A protein surface that mixes charged side chains with exposed hydrocarbon sets a binder two tasks at once: it must cover the greasy patches, and it must give partners to the polar groups it takes away from water. The target here, a CSN8/PSMD8/EIF3K domain-containing protein from Rhizopus, presents such a surface on a largely helical site.

The target sequence, possibly one domain of the protein, is: MSTVYPIYLASCLLKDDIQSARYIRKRIKSQGLHTTEIDAIWSVIVAYIQKSYSNMYSCIDNYSWSDLMQVLVGRIKENMRNQMLILIPNVYTSIELNQAAEFFGLQENELLPELMNRGWKYDANTKILCPMKPGSFNSSLTNDYQISKLADIVIQLEKF

The starting design, a 76-residue minibinder, is: SRRERWADRMRIRRFVLNGRTFYLPEALLRNGIYQYVPPSLIEQLPGESDAEAERRVQRIIDANIDYYIDFLEDLQ

The two are predicted to dock like this:
């Protein structure tokens, strides 16, 4: 049924299973089963793959999702923000507030109190944040998944 | 052919993260952005020279070129 395909695609993204998402998308195309909700979640997935995080958040926020899909895309945003709380301290000694806002998909005035409550330091003259690593995480990379996620952020910084 | 259309648009990016060296195939999309193809992050092996690593990465790209092109075309 066409109503389950958006849920399946969102679930693939939550599991970081991009290959399954691509297979499902190809199957939808071959069967001519497009709906606007399928296209909407695919746009979220494409933005994620391209590391265009501000576009990913925008694609989520600018579509009126069905009830179950609204829960899933909320989880996608929450998962991305939680990943950024871990990853940014491992890539940056300092980061501009406007750039951090893009990674978190929040306005600067919403984001700053949350980060300062987590121990990040902020210089209002330069608008630069100094991240705080989570207490149990050390500076050594511990597995290939964490290395891959850190590389995603470095690649975004070094795009040409 | 598909390979010919992509041949001039692919490159290998090298970067260092926490003292470890990585290689990543990328391709230039129509929107002007370079896109890497997961899960293509390839680490330089201990004792491997830069030249050896680049040759090994090129062999991996060549062996997987049809997959890379199919992935990239899904994004355009």
């Amino acid at each position: 049924m066409s109503t389950v395909y958006p849920i399946y695609l969102a679930s693939c993204l939550l599991k970081d299973d991009i290959q399954s998402a691509r297979y499902i998308r190809k199957r939808i195309k071959s069967q001519g089963l497009h709906t606007t909700e399928i296209d909407a979640i695919w746009s979220v997935i494409v933005a994620y793959i391209q590391k265009s995080y501000s576009n990913m958040y925008s694609c989520i926020d600018n579509y009126s999702w069905s009830d179950l899909m609204q829960v899933l895309v909320g989880r996608i945003k929450e998962n991305m923000r939680n990943q950024m709380l871990i990853l940014i301290p491992n890539v940056y000694t300092s980061i501009e507030l406007n750039q951090a806002a893009e990674f978190f998909g929040l306005q600067e005035n919403e984001l700053l109190p949350e980060l300062m409550n987590r121990g990040w330091k902020y210089d209002a003259n330069t608008k630069i944040l100094c991240p705080m690593k989570p207490g149990s995480f050390n500076s050594s990379l511990t597995n290939d998944y964490q290395i891959s996620k850190l590389a995603d952020i470095v690649i975004q910084l070094e795009k040409f | 052919s598909r390979r010919e259309r992509w041949a001039d648009r692919m490159r290998i990016r090298r970067f260092v993260l926490n003292g470890r060296t990585f290689y990543l195939p990328e391709a230039l999309l129509r929107n002007g952005i370079y896109q890497y193809v997961p899960p293509s992050l390839i680490e330089q092996l201990p004792g491997e020279s830069d030249a050896e690593a680049e040759r090994r990465v090129q062999r991996i790209i060549d062996a997987n070129i049809d997959y890379y092109i199919d992935f990239l075309e899904d994004l355009q």

All structures and outcomes here are computed predictions, and no binding has been measured.

At the start, the binder's two strands lie against target Ile147, Leu150, Ala151, Ile155 and Glu158. A binder loop meets target Ile49, Lys51 and Asp152, while the binder's third helix faces target Gln19, Arg22, Lys26, Val46 and Ile49. Every change is made in the binder, and each variant is built from and compared with the best design so far, the incumbent.

## Variant 1: N18R/R30E

Binder Asn18, in a loop, grazes target Asn90 and Leu141, while Arg30, in the binder's second helix, has no lasting contact. Introducing N18R/R30E raises the predicted affinity, and both changes carry forward. Arg18 brushes target Phe137, Leu141, Ile147 and Leu150, and Glu30 finds no partner. Arginine's long aliphatic stem may suit that nonpolar patch, but the two changes cannot be credited separately.

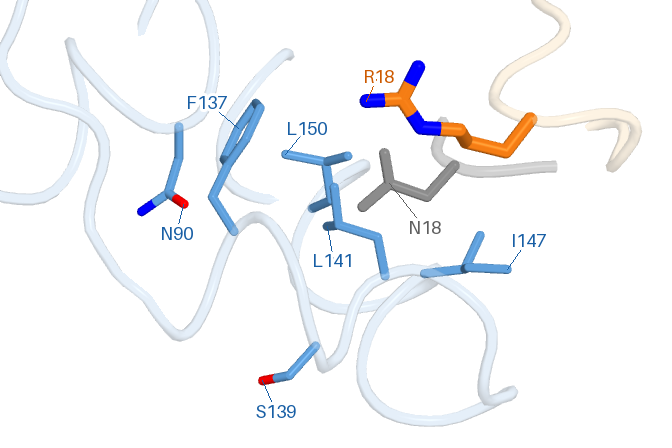
N18R near target Asn90, Phe137, Leu141, Ile147 and Leu150, with the old side chain gray, the new one orange and target residues blue. The close-ups each come from a single predicted structure, whose polar contacts are dashed; the discussion ignores those that don't recur across predictions.

## Variant 2: P39A

Binder Pro39 sits in a loop without steadily touching the target. The P39A variant is predicted to bind more strongly and becomes the incumbent. Ala39 makes no contact either, but binder Arg18 now rests on target Leu150, and binder Asn31 hydrogen-bonds to target Gln50. Removing the proline ring may let the loop settle differently.

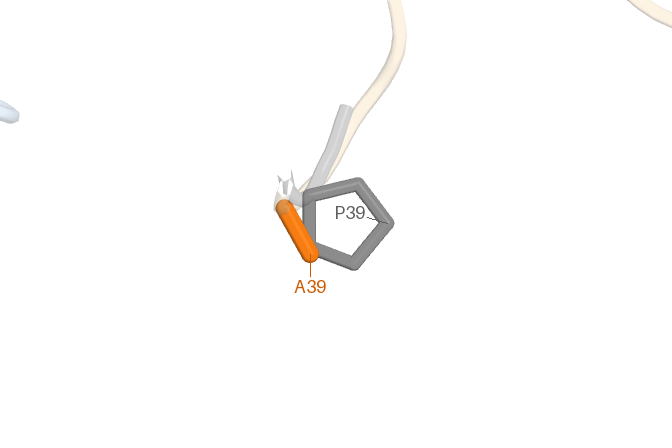
P39A, with no target residue near enough to draw.

## Variant 3: V16T/Q35N

Val16, in the binder's first strand, has no regular target partner. Binder Gln35, in a loop, hydrogen-bonds to the backbone of target Ile49 and lies against Ile49 and Gln50. The V16T/Q35N variant binds far worse in the model and is discarded.

Asn35 bonds to the backbone of target Gln50 instead and leaves Ile49, while binder Asn31 loses its bond to Gln50. An amide one methylene shorter may not span the original gap, though either change could contribute.

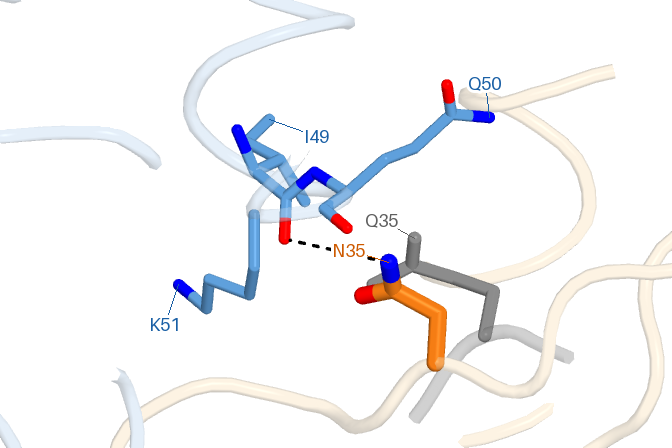
Q35N beside target Ile49, Gln50 and Lys51.

## Variant 4: Q35N/L45R

Binder Gln35, bonded to target Ile49, now changes together with Leu45, a binder loop residue with no stable contact. The predicted binding outlook for Q35N/L45R is negative, so the incumbent stays. Asn35 again moves to target Gln50, and Arg45 engages nothing. Suspicion falls on the shorter amide shared by both variants, although it is not tested alone.

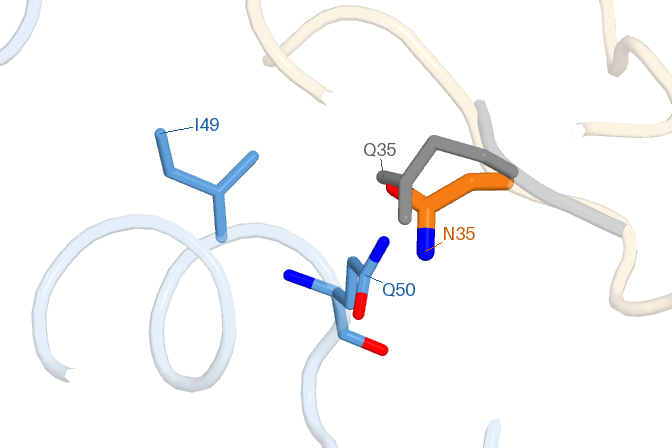
Q35N beside target Ile49 and Gln50.

## Variant 5: V16T

Binder Val16, which has no hold on the target, changes by itself. Engineered into the incumbent, V16T is predicted to preserve binding, and it is not adopted. Thr16 also makes no contact, and its branched shape suits a strand much as valine's does. This points further to Q35N as the liability in V16T/Q35N.

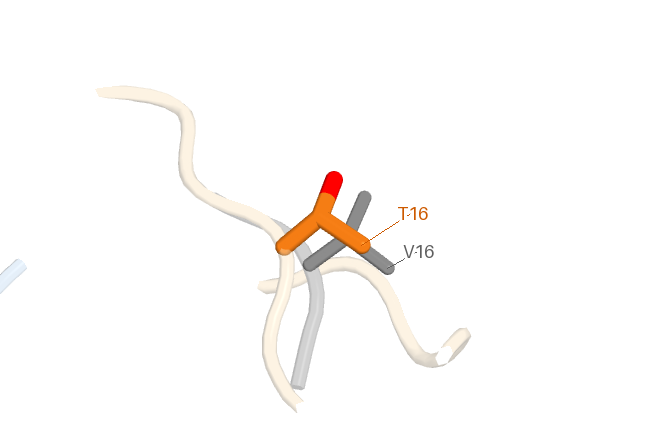
V16T, with no target residue within drawing distance.

## Variant 6: R18M/Y67W

Binder Arg18 hydrogen-bonds to the backbone of target Leu141 and leans on Leu150. Tyr67, in the binder's third helix, hydrogen-bonds to target Gln19. Introducing R18M/Y67W sharply lowers the computed affinity, and neither change is kept.

Met18 rests on target Leu141, and Trp67 only skims target Gln19 and Arg22. Both hydrogen bonds disappear with the guanidinium and hydroxyl groups, and either loss could matter.

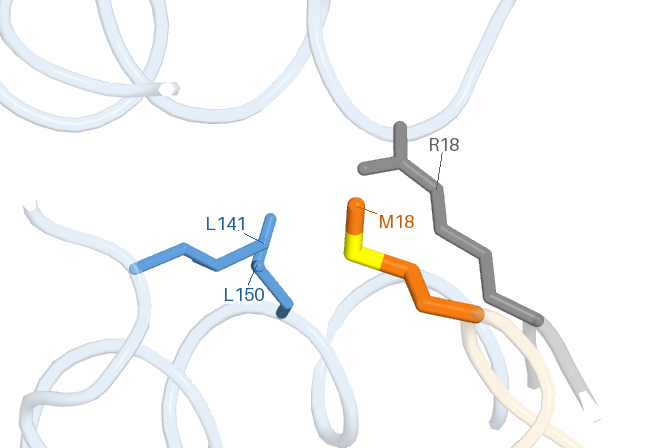
R18M near target Leu141 and Leu150, with the old binder laid onto the new pose.

## Variant 7: F22W

Phe22, in the binder's second strand, covers target Ile147 and Ala151. The F22W variant is expected to bind much less strongly and is dropped. Trp22 keeps only Ile147, while binder Arg18 and Arg20 lose their packing against target Leu150 and Ile147, respectively. The larger indole probably fits poorly against this helix and displaces its neighbours.

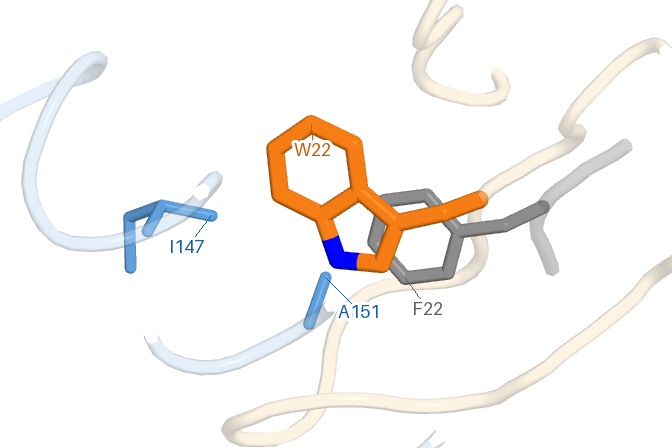
F22W against target Ile147 and Ala151.

## Variant 8: P38H/E43L

Binder loop residues Pro38 and Glu43 make glancing contact with target Gln19 and Ser148, respectively. The P38H/E43L variant binds far worse, by prediction, and is set aside. Neither new side chain holds on to the target, and binder Asn31 and Gln35 lose their hydrogen bonds to target Gln50 and Ile49. An altered loop shape could explain this, with the share of each change unknown.

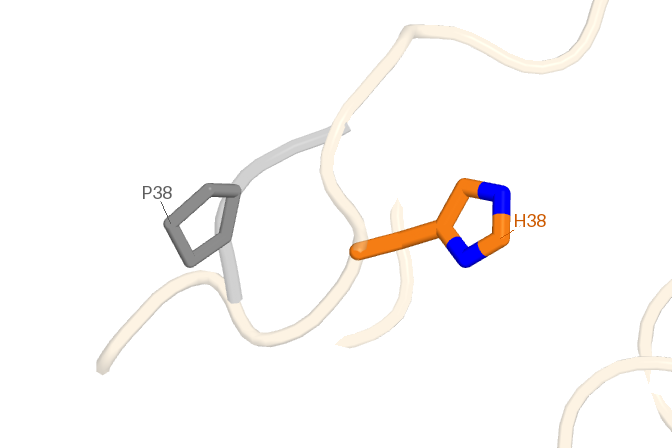
P38H, with the old binder laid onto the new pose and no target residue close enough to show.

## Variant 9: R18Y/Y36W

Binder Arg18 engages target Leu141 and Leu150, and binder Tyr36, in a loop, lies on target Ile155. The computed binding outlook for R18Y/Y36W is strongly negative, and the incumbent stands.

Tyr18 touches both leucines but lacks the backbone hydrogen bond. Trp36 adds target Lys51 to its contacts, while binder Phe22 leaves target Ala151. The lost bond or the added bulk may be responsible, but the contacts do not clearly explain so large a drop.

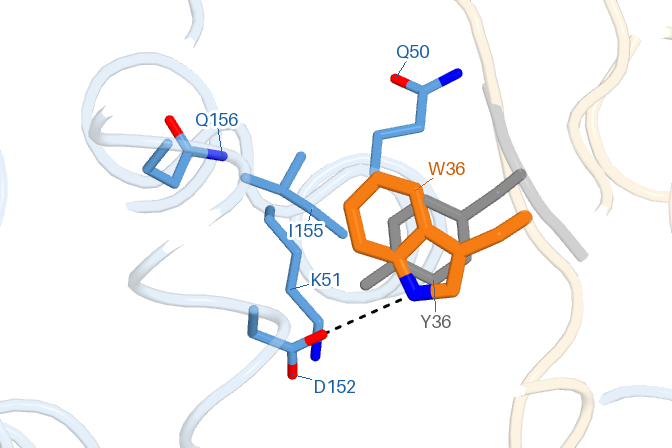
Y36W among target Gln50, Lys51, Asp152, Ile155 and Gln156.

## Variant 10: D70Y

Asp70, in the binder's third helix, forms salt bridges with target Arg22 and Lys26. Engineered into the incumbent, D70Y greatly loosens predicted binding and is rejected. No reliable placement of the binder emerges, so there are no new contacts to read. A bulky, neutral ring presumably cannot replace a carboxylate beside two positive charges.

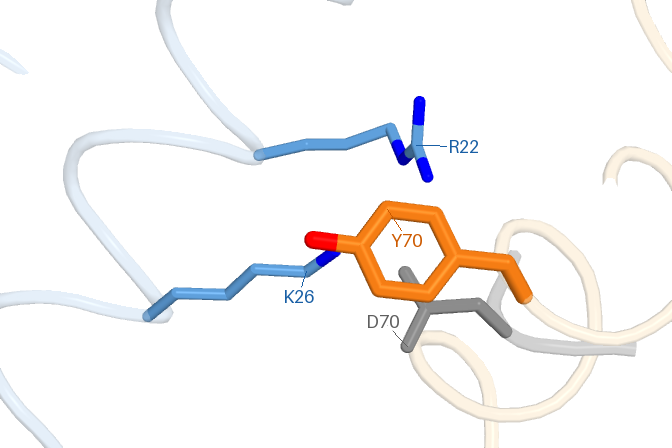
D70Y with target Arg22 and Lys26.

## Variant 11: P38F

Binder Pro38, which just reaches target Gln19, now changes alone. Introducing P38F lowers the modelled affinity steeply, so proline stays. Phe38 finds no steady partner, and binder Arg20, Phe22 and Leu29 come away from target Ile147, Ala151 and Gln50. As with the histidine variant, the losses lie elsewhere, suggesting that this proline helps shape the loop.

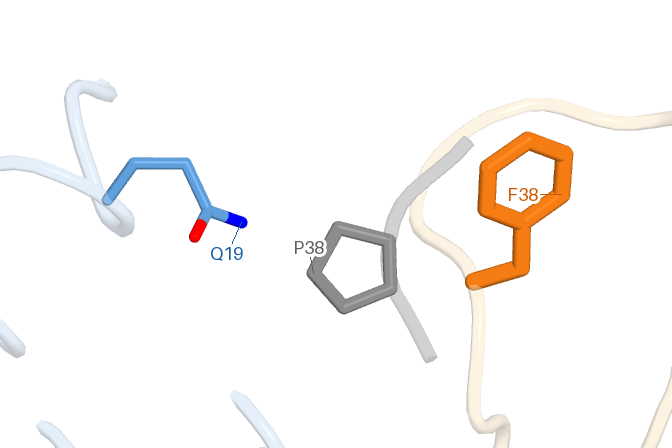
P38F near target Gln19.

## Variant 12: R18L/L75M

Binder Arg18 contacts target Leu141 and Leu150, while Leu75, in the binder's third helix, sits on target Val46 and Ile49. The R18L/L75M variant is predicted to bind far less strongly and is not retained.

Leu18 makes only faint contacts and no hydrogen bond, whereas Met75 keeps both partners and adds target Gln50. All three replacements of Arg18 lose its backbone bond and fare badly, which hints that arginine matters, but each comes with a second change.

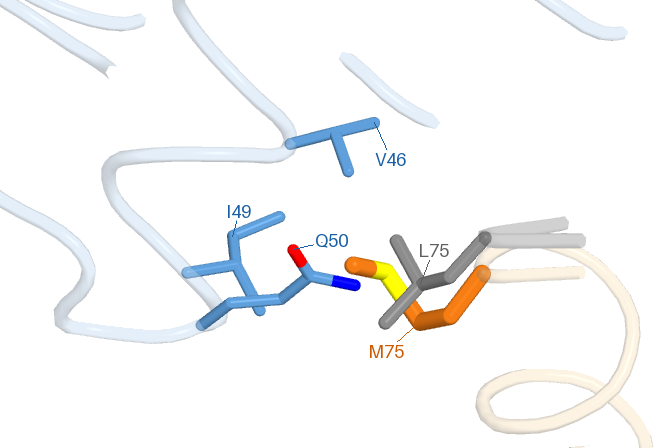
L75M against target Val46, Ile49 and Gln50.

## Variant 13: L75D

Binder Leu75, on target Val46 and Ile49, is now the sole position changed. The L75D variant binds far worse in the prediction and is abandoned. The model cannot settle on a bound arrangement. A likely reason is that aspartate both removes nonpolar packing and brings a charge to side chains that cannot compensate for its lost water.

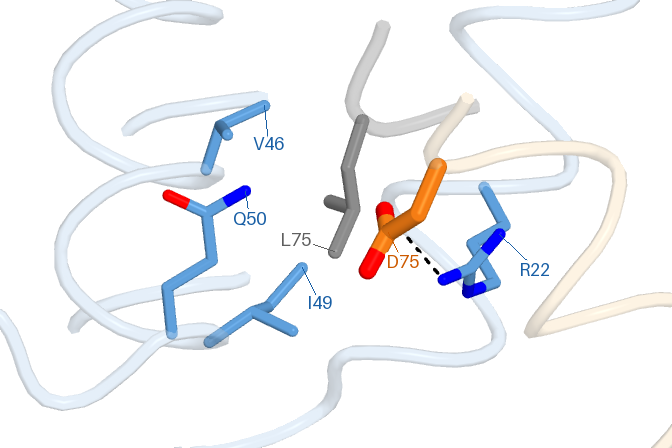
L75D with target Arg22, Val46, Ile49 and Gln50.

## Variant 14: R9P

Binder Arg9 lies in a loop with no persistent target contact. The predicted binding outlook for R9P is positive, and this variant becomes the incumbent.

Pro9 makes no contact itself, yet the pose shifts. Binder Leu17, Leu29 and Tyr34 gain packing against target Val154, Ile155 and Asp152, respectively. Binder Phe15 and Phe22 leave target Ala151, and binder Leu24 leaves target Ile155. Proline may restrict the backbone in a way that favors this new seating.

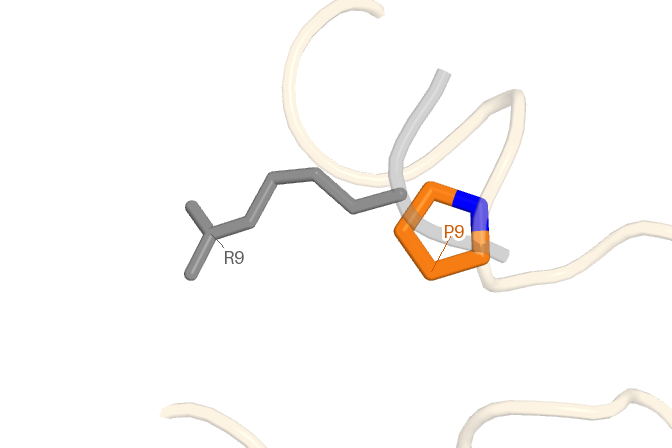
R9P, with no target residue near enough to appear.

## Variant 15: A39N

Binder Ala39 still has no steady contact from its loop. Engineered into the incumbent, A39N is computed to loosen binding greatly, so alanine remains. Asn39 gains no partner, but the pose moves: binder Leu29, Asn31 and Tyr34 lose interactions with target Ile155, Gln50 and Asp152. A new salt bridge from binder Arg20 to target Asp144 apparently does not compensate. Alanine's advantage over both proline and asparagine probably lies in loop conformation.

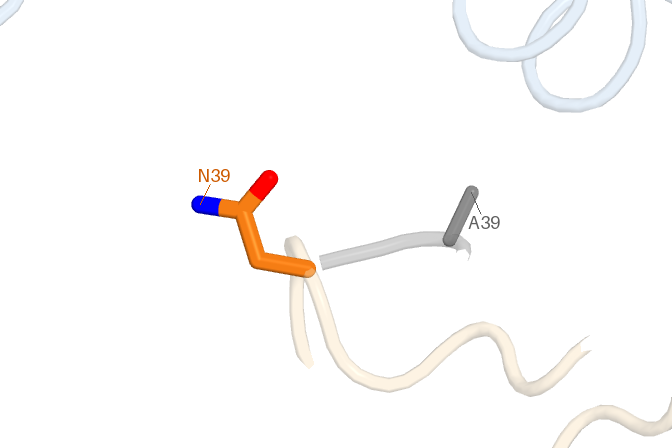
A39N, with the old binder laid onto the new pose and no target residue in drawing range.

## Variant 16: Y34F

Binder Tyr34, in a loop, hydrogen-bonds to the side chain and backbone of target Asp152 and presses against Asp152 and Ile155. Introducing Y34F keeps the predicted affinity about level, and the incumbent is unchanged. Phe34 retains the packing without the bonds. The hydroxyl may add little because its bonds to the target merely replace bonds to water.

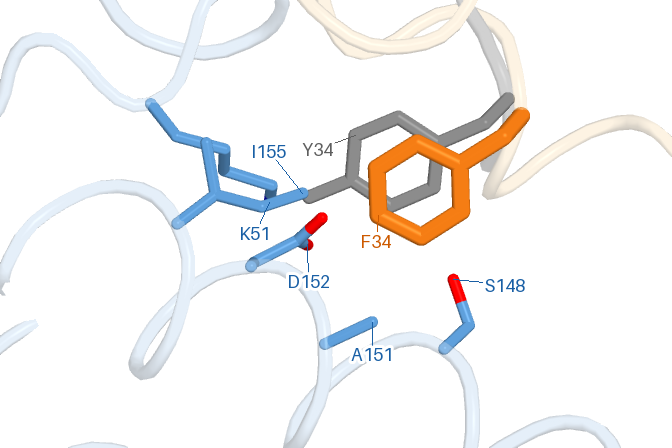
Y34F among target Lys51, Ser148, Ala151, Asp152 and Ile155.

## Variant 17: L17A

Leu17, in the binder's first strand, touches target Ala151 and Val154. The L17A variant is expected to bind about as strongly and is not carried forward. Ala17 still reaches Val154, so the rest of the leucine side chain seems to contribute little.

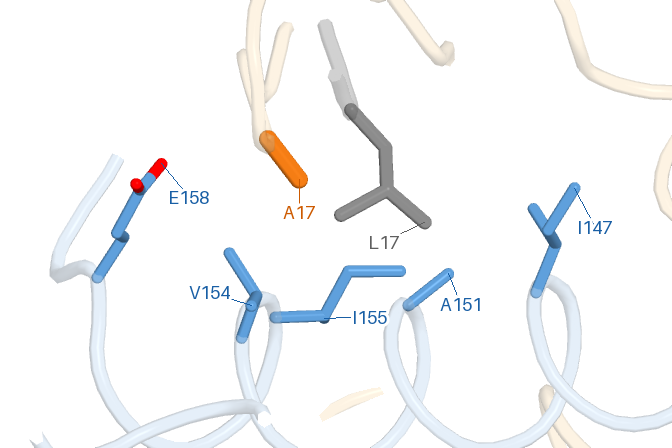
L17A facing target Ile147, Ala151, Val154, Ile155 and Glu158.

## Variant 18: D70S

Binder Asp70 still pairs with target Arg22 and Lys26. The D70S variant binds far worse, according to the model, and is discarded. Again no trustworthy pose results. Since small serine fails as large tyrosine does, the missing negative charge is a likelier cause than crowding.

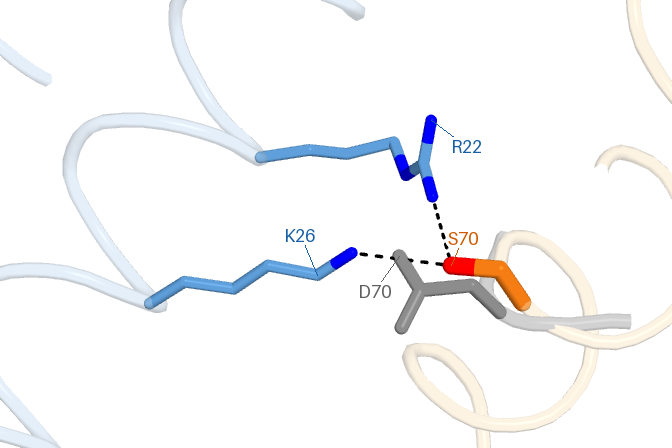
D70S with target Arg22 and Lys26.

## Variant 19: F71W

Phe71, in the binder's third helix, lies against target Arg22. The modelled binding outlook for F71W is neutral, and phenylalanine stays. Trp71 also reaches target Ile18 and Ile49, and binder Glu30 picks up target Lys159, but binder Tyr67 loses its hydrogen bond to target Gln19. There appears to be room for the larger ring, with gains and losses roughly cancelling.

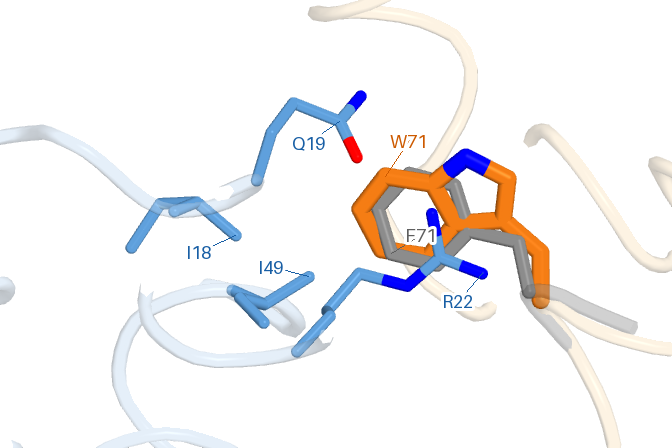
F71W among target Ile18, Gln19, Arg22 and Ile49.

## The resulting design

The best design overall is variant 14, which carries R9P/N18R/R30E/P39A. It is predicted to bind far better than the start, with a confidently modelled interface.

Its sequence is: SRRERWADPMRIRRFVLRGRTFYLPEALLENGIYQYVPASLIEQLPGESDAEAERRVQRIIDANIDYYIDFLEDLQ

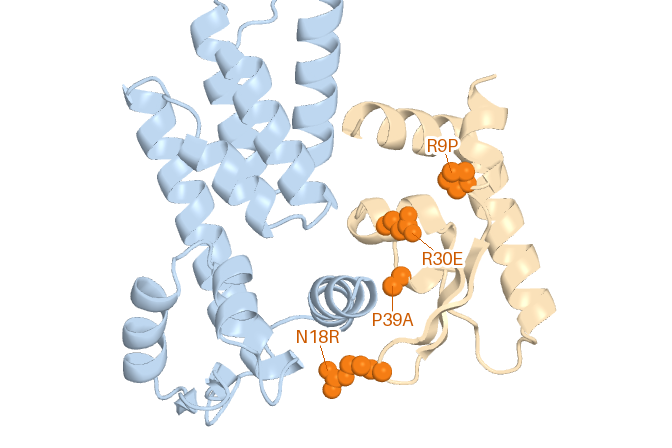
The final complex, with the target pale blue, the binder pale orange and the side chains that differ from the start as orange spheres.

## What this target wants

The predictions most clearly favor a binder helix that matches both charge and grease. Binder position 70 needs a carboxylate for target Arg22 and Lys26, which binder Asp74 also engages, and position 75 needs a nonpolar side chain such as leucine for target Val46 and Ile49. Either phenylalanine or tryptophan serves at binder position 71.

In the binder's loops, the predictions favor an aromatic ring at 34 against target Asp152 and Ile155, with the hydroxyl optional. Glutamine at 35, reaching the backbone of target Ile49, and arginine at 18, beside target Leu150, also look preferable, though that evidence comes from paired changes. Binder Leu29, Asn31, Tyr36 and Tyr67 add contacts whose separate worth is untested, and position 17 tolerates alanine.

Binder residues with little or no contact matter too, probably through backbone shape: the model prefers Pro9, Pro38 and Ala39. The changes it argues against are removing the charge at 70, placing aspartate at 75, enlarging Phe22 to tryptophan, putting an aromatic ring at 38 or asparagine at 39 and, most likely, shortening Gln35.